The target was rhamnose mutarotase from Sordariomyceta.

Target sequence: MWAKPSSETGSAGAAVDDSNNNAPSSPRSPAHARRDSAVRNPGRRFAQIVKLRPEHIAEYEKAHAAVWPEVLQQIRACNIQDYSIYHDKDSGILFASFKYVGYDYAGDMEKMRENPKVREWWQMTDGWQESLVPGAKSSESGSPPWWKEVKEVFYNP

Starting minibinder sequence: QVTKEKLLKRVKSLLEVLEIYAEEQKDNYESPKKIKEKMKSVKEIAKKLEKEPGKSELEELDKEVEEQIKASKELIEKIKKQQ

Structure prediction before any mutation:
């Protein structure tokens, strides 16, 4: 069994200064994903968690049913693929995963932060969420990251 | 604008991507070797950055980082084309 090395720079560390791990939520549910996943994606895989405040569940779901086109475009431009967010109502956990297929993660996450529509989106979603990272202030600050990186313990392509 | 910390983050990000591709290609002939040689070149930049370079040297290393990102992308795309 392969245990993915925890990357201090690729996971929590890089996200801290670049705030990239708080990318806006992807469109709709995982059913939105590709039907045929025979294409294995060798990029970096990320898994992250944050709390969703229960009084904001409806607002969160409504926003993610129609994510702003500008935010979706920036996610694609920053080499992010297969972006899914799952919500467990009992624990209040939002679980996100995505794959990064670029070569300059820190640079791409800086471009994400520079987009004013992405910042607007984050301001809205931050207000609905509670970070699990001690000291986190916002998605835009990203130092420390708003979404908590979680370790990949198993992967089967 | 250009800082040691910024460049180190970019170098570490690139190394992680290259390691993922080296592992993905481990069963192919020469591909893992070529990727690991590229990683060596990128690691040399990290060593220079850790020696607290001056402003002029940071600007040179910034260019080297850009070149290594571009070269790494080209290497991986070439390997994928051979698949």
């Amino acid at each position: 069994m392969w245990a993915k090395p925890s990357s201090e720079t690729g996971s929590a560390g890089a996200a801290v200064d670049d705030s990239n791990n708080n990318a806006p939520s992807s469109p709709r549910s995982p059913a939105h994903a590709r039907r045929d996943s025979a294409v294995r994606n060798p990029g970096r895989r990320f898994a992250q968690i944050v709390k969703l405040r229960p009084e904001h569940i409806a607002e969160y779901e409504k926003a993610h049913a129609a994510v702003w086109p500008e935010v979706l475009q920036q996610i694609r431009a920053c080499n992010i693929q297969d972006y899914s967010i799952y919500h467990d109502k009992d624990s209040g956990i939002l679980f996100a995963s995505f794959k990064y297929v670029g070569y300059d993660y820190a640079g791409d996450m800086e471009k994400m932060r520079e987009n004013p529509k992405v910042r607007e989106w984050w301001q809205m979603t931050d207000g609905w969420q509670e970070s699990l990272v001690p000291g986190a202030k916002s998605s835009e600050s990203g130092s420390p990251p708003w979404w908590k990186e979680v370790k990949e313990v198993f992967y089967n392509p | 604008q250009v800082t040691k910390e910024k460049l180190l983050k970019r170098v570490k990000s690139l190394l992680e991507v290259l390691e993922i591709y080296a592992e993905e290609q481990k069963d192919n002939y020469e591909s893992p070797k070529k990727i690991k040689e590229k990683m060596k070149s990128v690691k040399e930049i990290a060593k220079k950055l850790e020696k607290e370079p001056g402003k002029s040297e940071l600007e040179e290393l910034d260019k080297e980082v850009e070149e290594q990102i571009k070269a790494s992308k080209e290497l991986i795309e070439k390997i994928k084309k051979q698949q």

All structures and binding outcomes described here were computed, and none was measured.

With K12S and K73I engineered into the starting binder, the target was predicted to find it a looser partner. Binder position 12 made no lasting contact as lysine or serine, and I73 lay against target Y103 much as K73 had. The binder shifted, but the contacts did not explain the loss. The starting sequence remained the baseline, the best design so far.

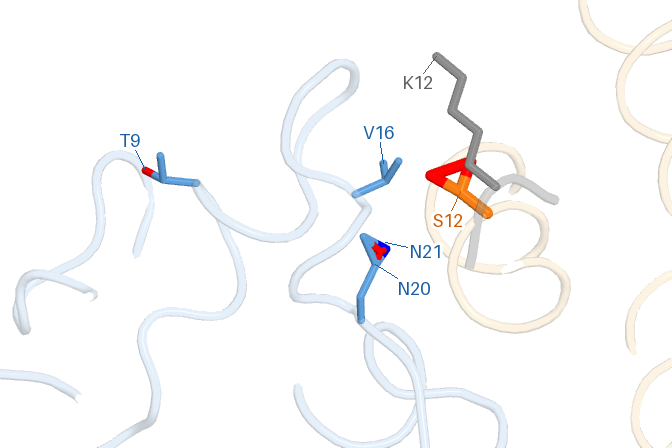
K12S near target T9, V16, N20 and N21, with the old side chain gray, the new one orange and target residues blue. The close-ups each come from a single predicted structure, whose polar contacts are dashed; the text goes by what most predictions agree on, which may be fewer bonds.

What K9Y, E23M and K73Y produced was far weaker predicted binding. Binder Y9 rested on target A106, which K9 had only grazed, while position 23 stayed off the interface and Y73 kept the contact with target Y103. The bulky rings may have forced the accompanying shift in pose, although no single replacement could be blamed.

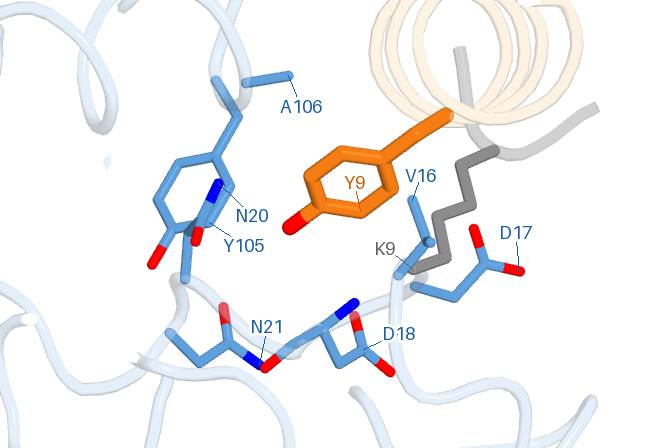
K9Y with target Y105 and A106.

E16D and Y29E, placed in the baseline, seemed favorable to modelled binding. The shorter D16 still touched target R44 but lost the salt bridge, and binder loop position 29 stayed clear of the target. In the shifted pose, binder S13 hydrogen-bonded to the backbone of target A106 and binder R10 settled against target D104, perhaps outweighing the departure of binder Y21 from target Y103. Both replacements were carried forward.

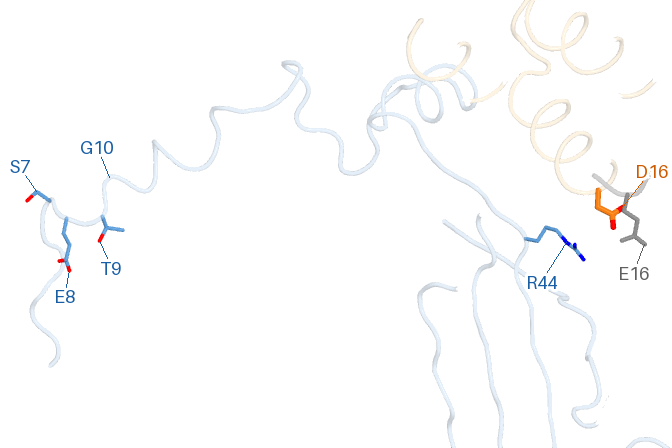
E16D with target T9 and R44.

Once K6Y and R10H were made, the predicted interaction was severely undermined. Binder R10 had formed a salt bridge with target D104, and binder K6 had brushed target E110. The new design could not be placed reliably, so its contacts were unknown. Histidine is shorter than arginine and mostly uncharged, and tyrosine is neutral, so the pair probably suited this acidic patch poorly.

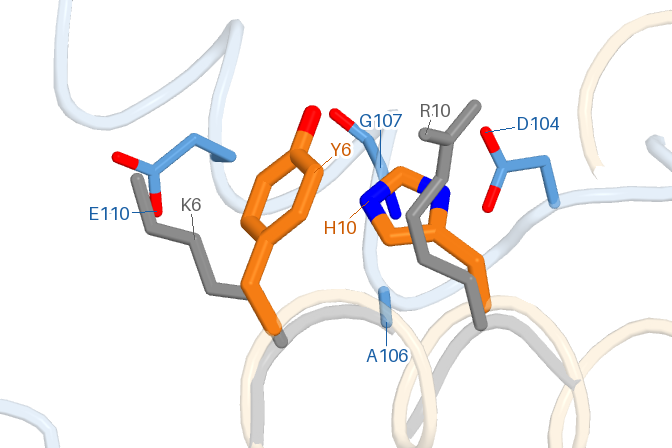
R10H and K6Y, overlaid on the earlier pose, with target D104 and E110.

With L14N and K80L, computed affinity stayed about where it was. Binder N14 traded leucine's nonpolar contact with target Y103 for a hydrogen bond to that residue's backbone. Binder L80 leaned on target R40, whereas K80 had met target V39. Binder R10 and S13 added contacts around target Y105 to G107, but binder I20 left target P42. Gains and losses may have cancelled, and the baseline was kept.

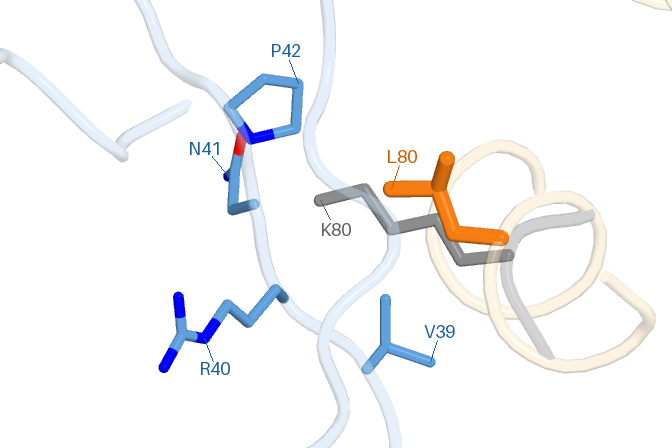
K80L with target V39, R40, N41 and P42, the old binder overlaid on the new pose.

For R10P and E24F, predicted binding went down sharply. The replacements removed the arginine that paired with target D104 and the glutamate that lay against target R34 and P42, and no dependable pose emerged. Proline lacks the backbone NH that a helix uses for hydrogen bonding, so it may also have distorted the binder's first helix.

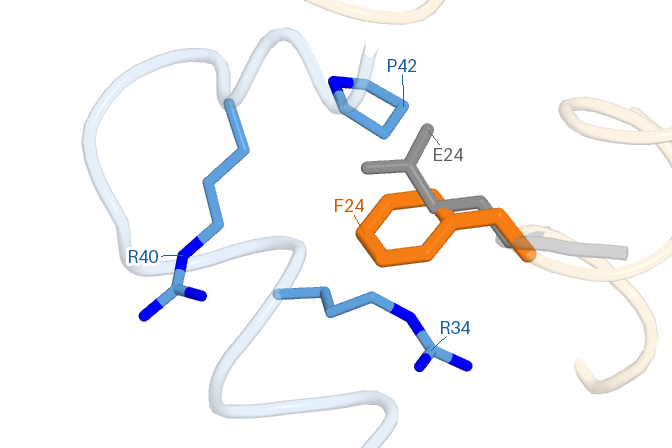
E24F, overlaid on the earlier pose, with target R34, R40 and P42.

Engineering K6E, L14V and K80Q into the baseline gave the target a much looser predicted partner. Binder E6 lost lysine's faint contact with target E110, plausibly through charge repulsion, and the smaller V14 scarcely reached target Y103. Binder Q80 exchanged contact with target V39 for a hydrogen bond to the backbone of target R40, which apparently did not compensate.

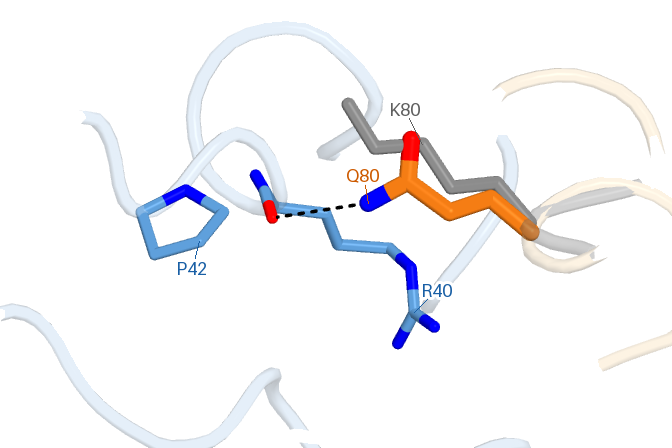
K80Q with target R40 and P42, the old binder overlaid on the new pose.

L14H, E24D and I76V produced far tighter modelled binding. Binder H14 both lay against target Y103 and hydrogen-bonded to its backbone, combining what leucine and asparagine had each offered. Binder D24 kept target P42 but let go of R34, and binder V76 stayed on target Y103. As the pose moved, binder V17 reached target Y100, and binder Y21 met target N41 and bonded to the V101 backbone, though binder R10, S13 and I20 lost some packing. Histidine's dual role was a plausible contributor, but it was not tested alone. All three replacements entered the baseline.

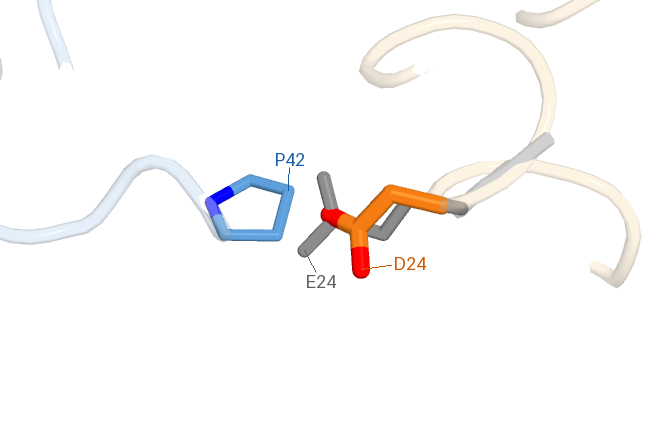
E24D with target P42, the old binder overlaid on the new pose.

D16S, I20S and K80A appeared strongly unfavorable to predicted binding. In the new baseline, binder D16 had regained the salt bridge to target R44; S16 offered a neutral hydrogen bond instead and touched target A12. Binder S20 still met R44, with less nonpolar surface than isoleucine. Binder A80 lost lysine's hydrogen bonds to target R40 and N41 and only skimmed V39, while binder Y21 lost its packing with target N41 and its bond to V101. The smaller side chains probably left this region poorly supported.

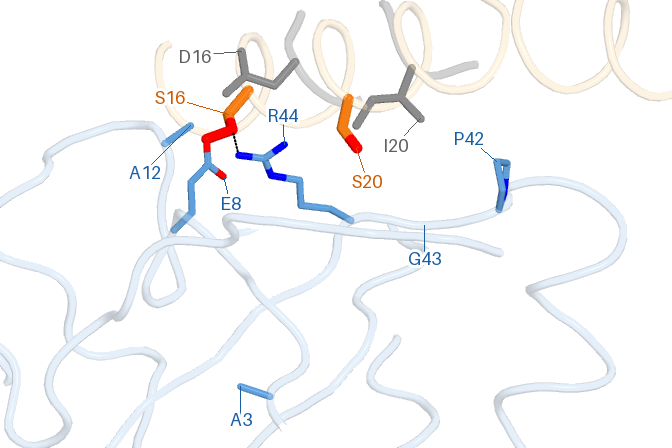
D16S and I20S with target A12, P42, G43 and R44.

Once K9A, I20V, D24F and K43E were made, the computed interaction was weakened. Binder position 9 still only grazed target A106, and binder position 43 remained off the interface. Binder V20 added target P42 to its R44 contact, and binder F24 covered target V39 as well as P42. However, binder Y21 lost its hydrogen bonds to the backbone of target V101 and G102 and its contact with Y103, which may have cost more than the new packing returned.

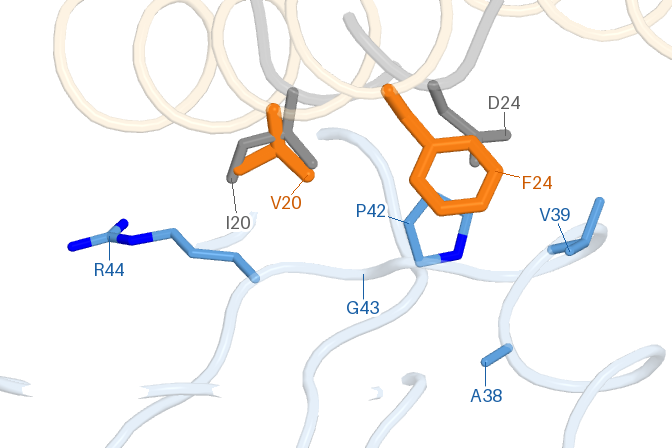
I20V and D24F with target V39, P42 and R44.

With I20Y, D24E, K73N and E77Q, predicted affinity fell steeply. Binder Y20 lay along target G43 and R44 and bonded to the G43 backbone, but binder E24 held target P42 only faintly. Binder N73 stayed on target Y103, which Q77 brushed after leaving target S37. The large ring at position 20 may have displaced the helix, since binder D16 lost its salt bridge to target R44, and binder H14 and V17 lost packing with target Y103 and Y100, respectively.

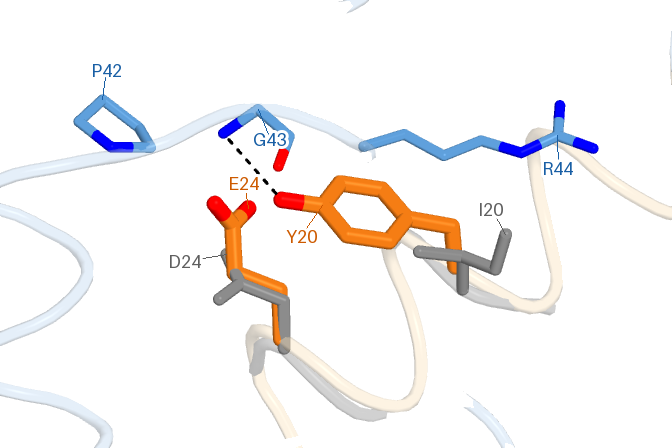
I20Y and D24E with target P42, G43 and R44, the old binder overlaid on the new pose.

For I69L and E77K, modelled binding went down a long way. Binder L69 touched target Y103 and D104 as isoleucine had, while K77 lost glutamate's contact with target S37. The damage seemed largely indirect: the binder shifted, H14 lost both its hydrogen bond and its packing with target Y103, and V17 came away from target Y100.

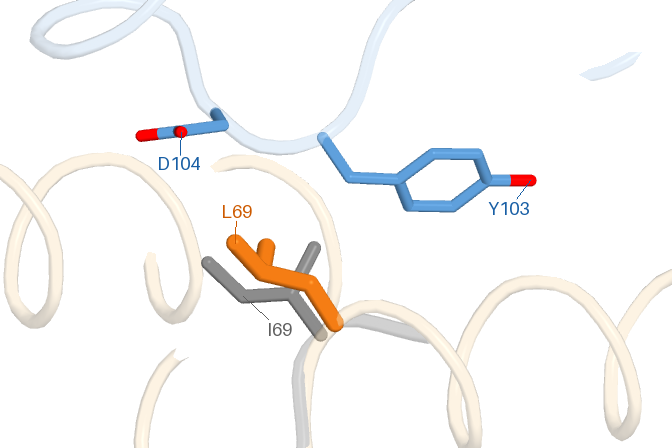
I69L with target Y103 and D104, the old binder overlaid on the new pose.

With D16E, V17I, E66D and K80L built in, the target was predicted to find the binder a tighter partner. Binder E16 kept the salt bridge to target R44, while I17 left that arginine but stayed against target Y100 and Y103. The shorter D66 withdrew a negative charge from beside target D104, probably easing repulsion. Binder L80 swapped lysine's hydrogen bonds for packing against target N41 and P42. Salt bridges appeared from binder K6 to target E110 and from binder D24 to target R40, and binder Y21 bonded to target N41 in place of V101 and G102. All four replacements were carried forward, their separate effects unresolved.

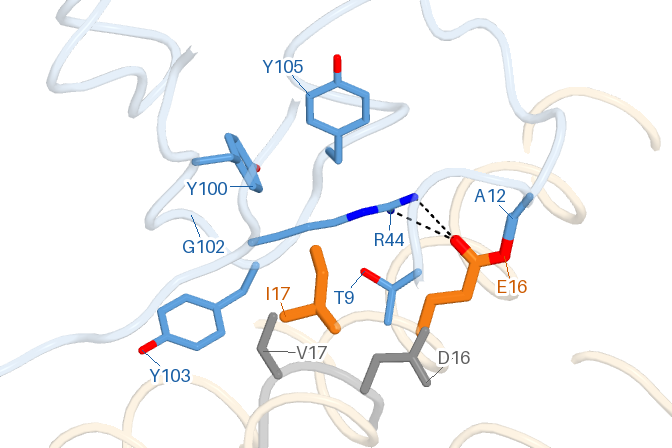
V17I and D16E with target R44, Y100 and Y103.

What K6A, E16H, D24E and Q25R produced was weaker computed binding. Binder A6 could not pair with target E110, and H16 hardly reached target R44. Binder E24 kept target P42 but lost R40, while R25 gave up glutamine's slight contact with that same arginine. The pose held, so the missing salt bridges were the likeliest cause.

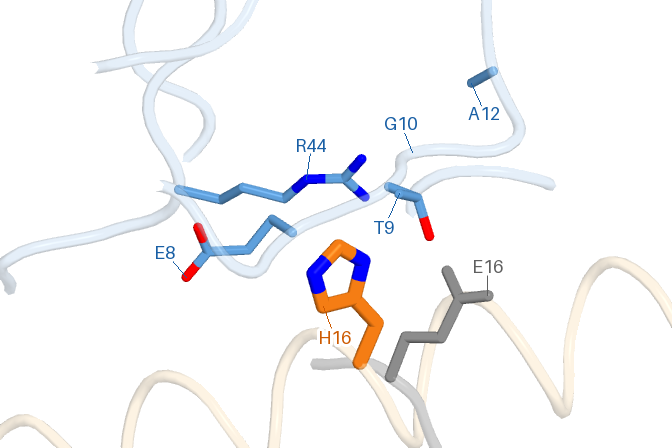
E16H with target T9, A12 and R44.

K6E, R10E, S13Y and E16D seemed highly unfavorable to predicted binding. No trustworthy placement was found. In the baseline, binder K6, R10 and E16 had paired with target E110, D104 and R44, respectively, and binder S13 had bonded to the backbone of target A106. The charge reversals would have set acids against acids, and tyrosine may have been too large for serine's place.

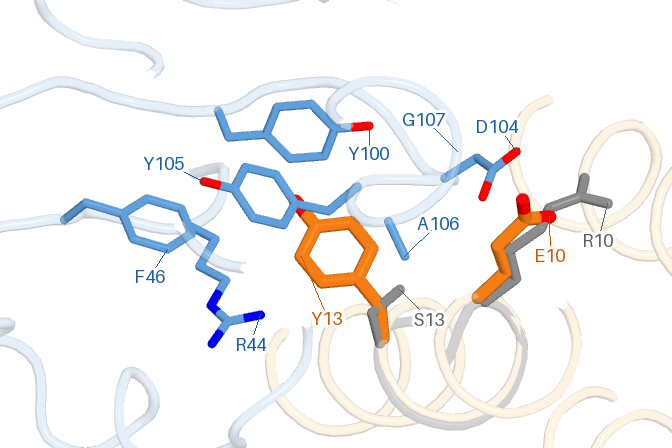
R10E and S13Y, overlaid on the earlier pose, with target D104, Y105, A106 and G107.

Once Y21N and I69N were made, the modelled interaction was undermined. Binder N21 kept a hydrogen bond to target N41 but lost the ring's contacts with target N41, P42 and Y103 and the bond to the G43 backbone. Binder N69 gained a hydrogen bond to target D104 but left Y103. Binder H14 also lost its backbone bond, and D24 its salt bridge. Small polar groups apparently could not stand in for the larger side chains.

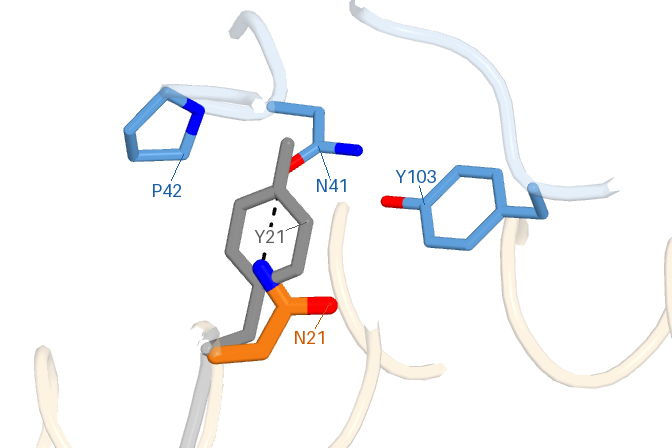
Y21N with target N41, P42 and Y103, the old binder overlaid on the new pose.

With I20V, D24F, I69V and K81A, expected affinity fell. Binder F24 stayed on target P42 but could not form aspartate's salt bridge to target R40. Binder V20 only skimmed target G43 and R44, and A81 lost lysine's contact with target V39. Binder V69 retained target Y103 and D104, although binder D66 now sat close to the like charge of D104.

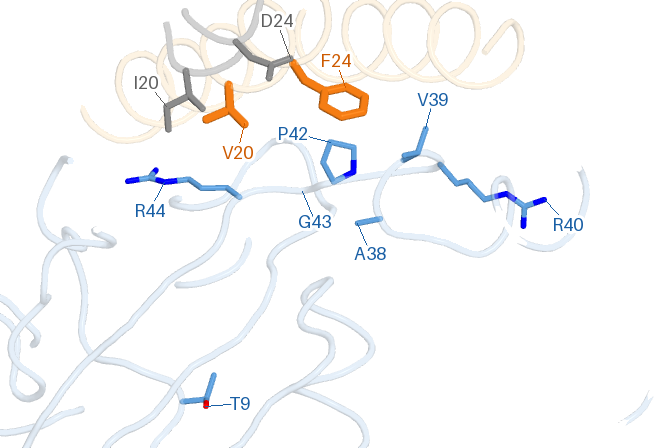
D24F and I20V with target R40, P42, G43 and R44.

For I20V and K81A alone, predicted binding stayed roughly put. Binder V20 rested on target R44 as isoleucine had, A81 kept a trace of the contact with target V39, and binder K9 gained a hydrogen bond to target S143. This suggested that the preceding loss had depended on D24F, I69V or both. The baseline was kept.

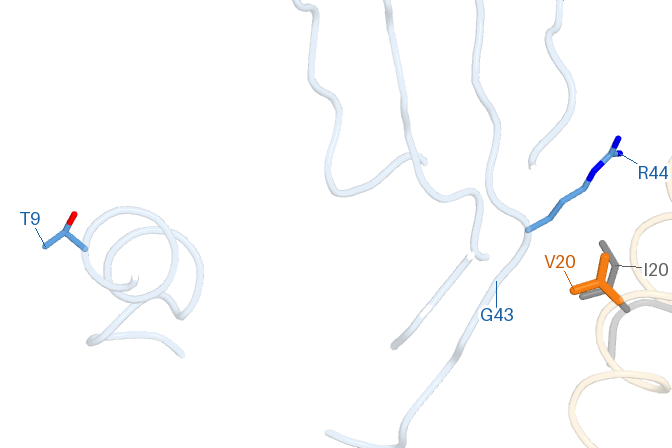
I20V with target T9, G43 and R44.

The best design overall carried L14H, V17I, E24D, Y29E, E66D, I76V and K80L, with position 16 back at glutamate. It had a confidently modelled interface and was predicted to bind far better than the start.

Final sequence: QVTKEKLLKRVKSHLEILEIYAEDQKDNEESPKKIKEKMKSVKEIAKKLEKEPGKSELEELDKEVDEQIKASKELVEKILKQQ

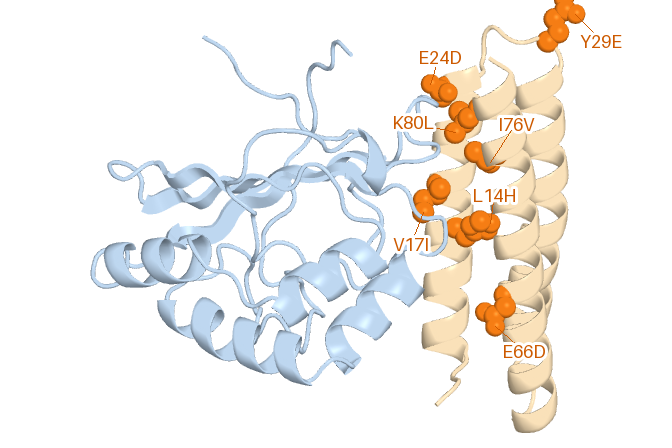
The final complex, with the target pale blue, the binder pale orange and the side chains that differ from the start as orange spheres.

The predictions favored a first helix whose charges complemented the target's: K6 and R10 facing target E110 and D104, an acid at 16 facing target R44, and aspartate at 24 facing target R40. They also favored surrounding target Y103 with binder H14, which both packed and hydrogen-bonded, aliphatic side chains at 17, 69 and 76, and the long chain of K73. A small polar S13 suited the backbone of target A106, while binder Y21 and L80 covered target N41 and P42. Binder position 20 accepted isoleucine or valine.

The designs predicted to bind less well included those that removed or reversed the charges at binder positions 6 and 10, neutralized 16, put serine or tyrosine at 20, put phenylalanine at 24, or replaced Y21, I69 or K73. Because replacements always came in groups, these preferences remained inferences.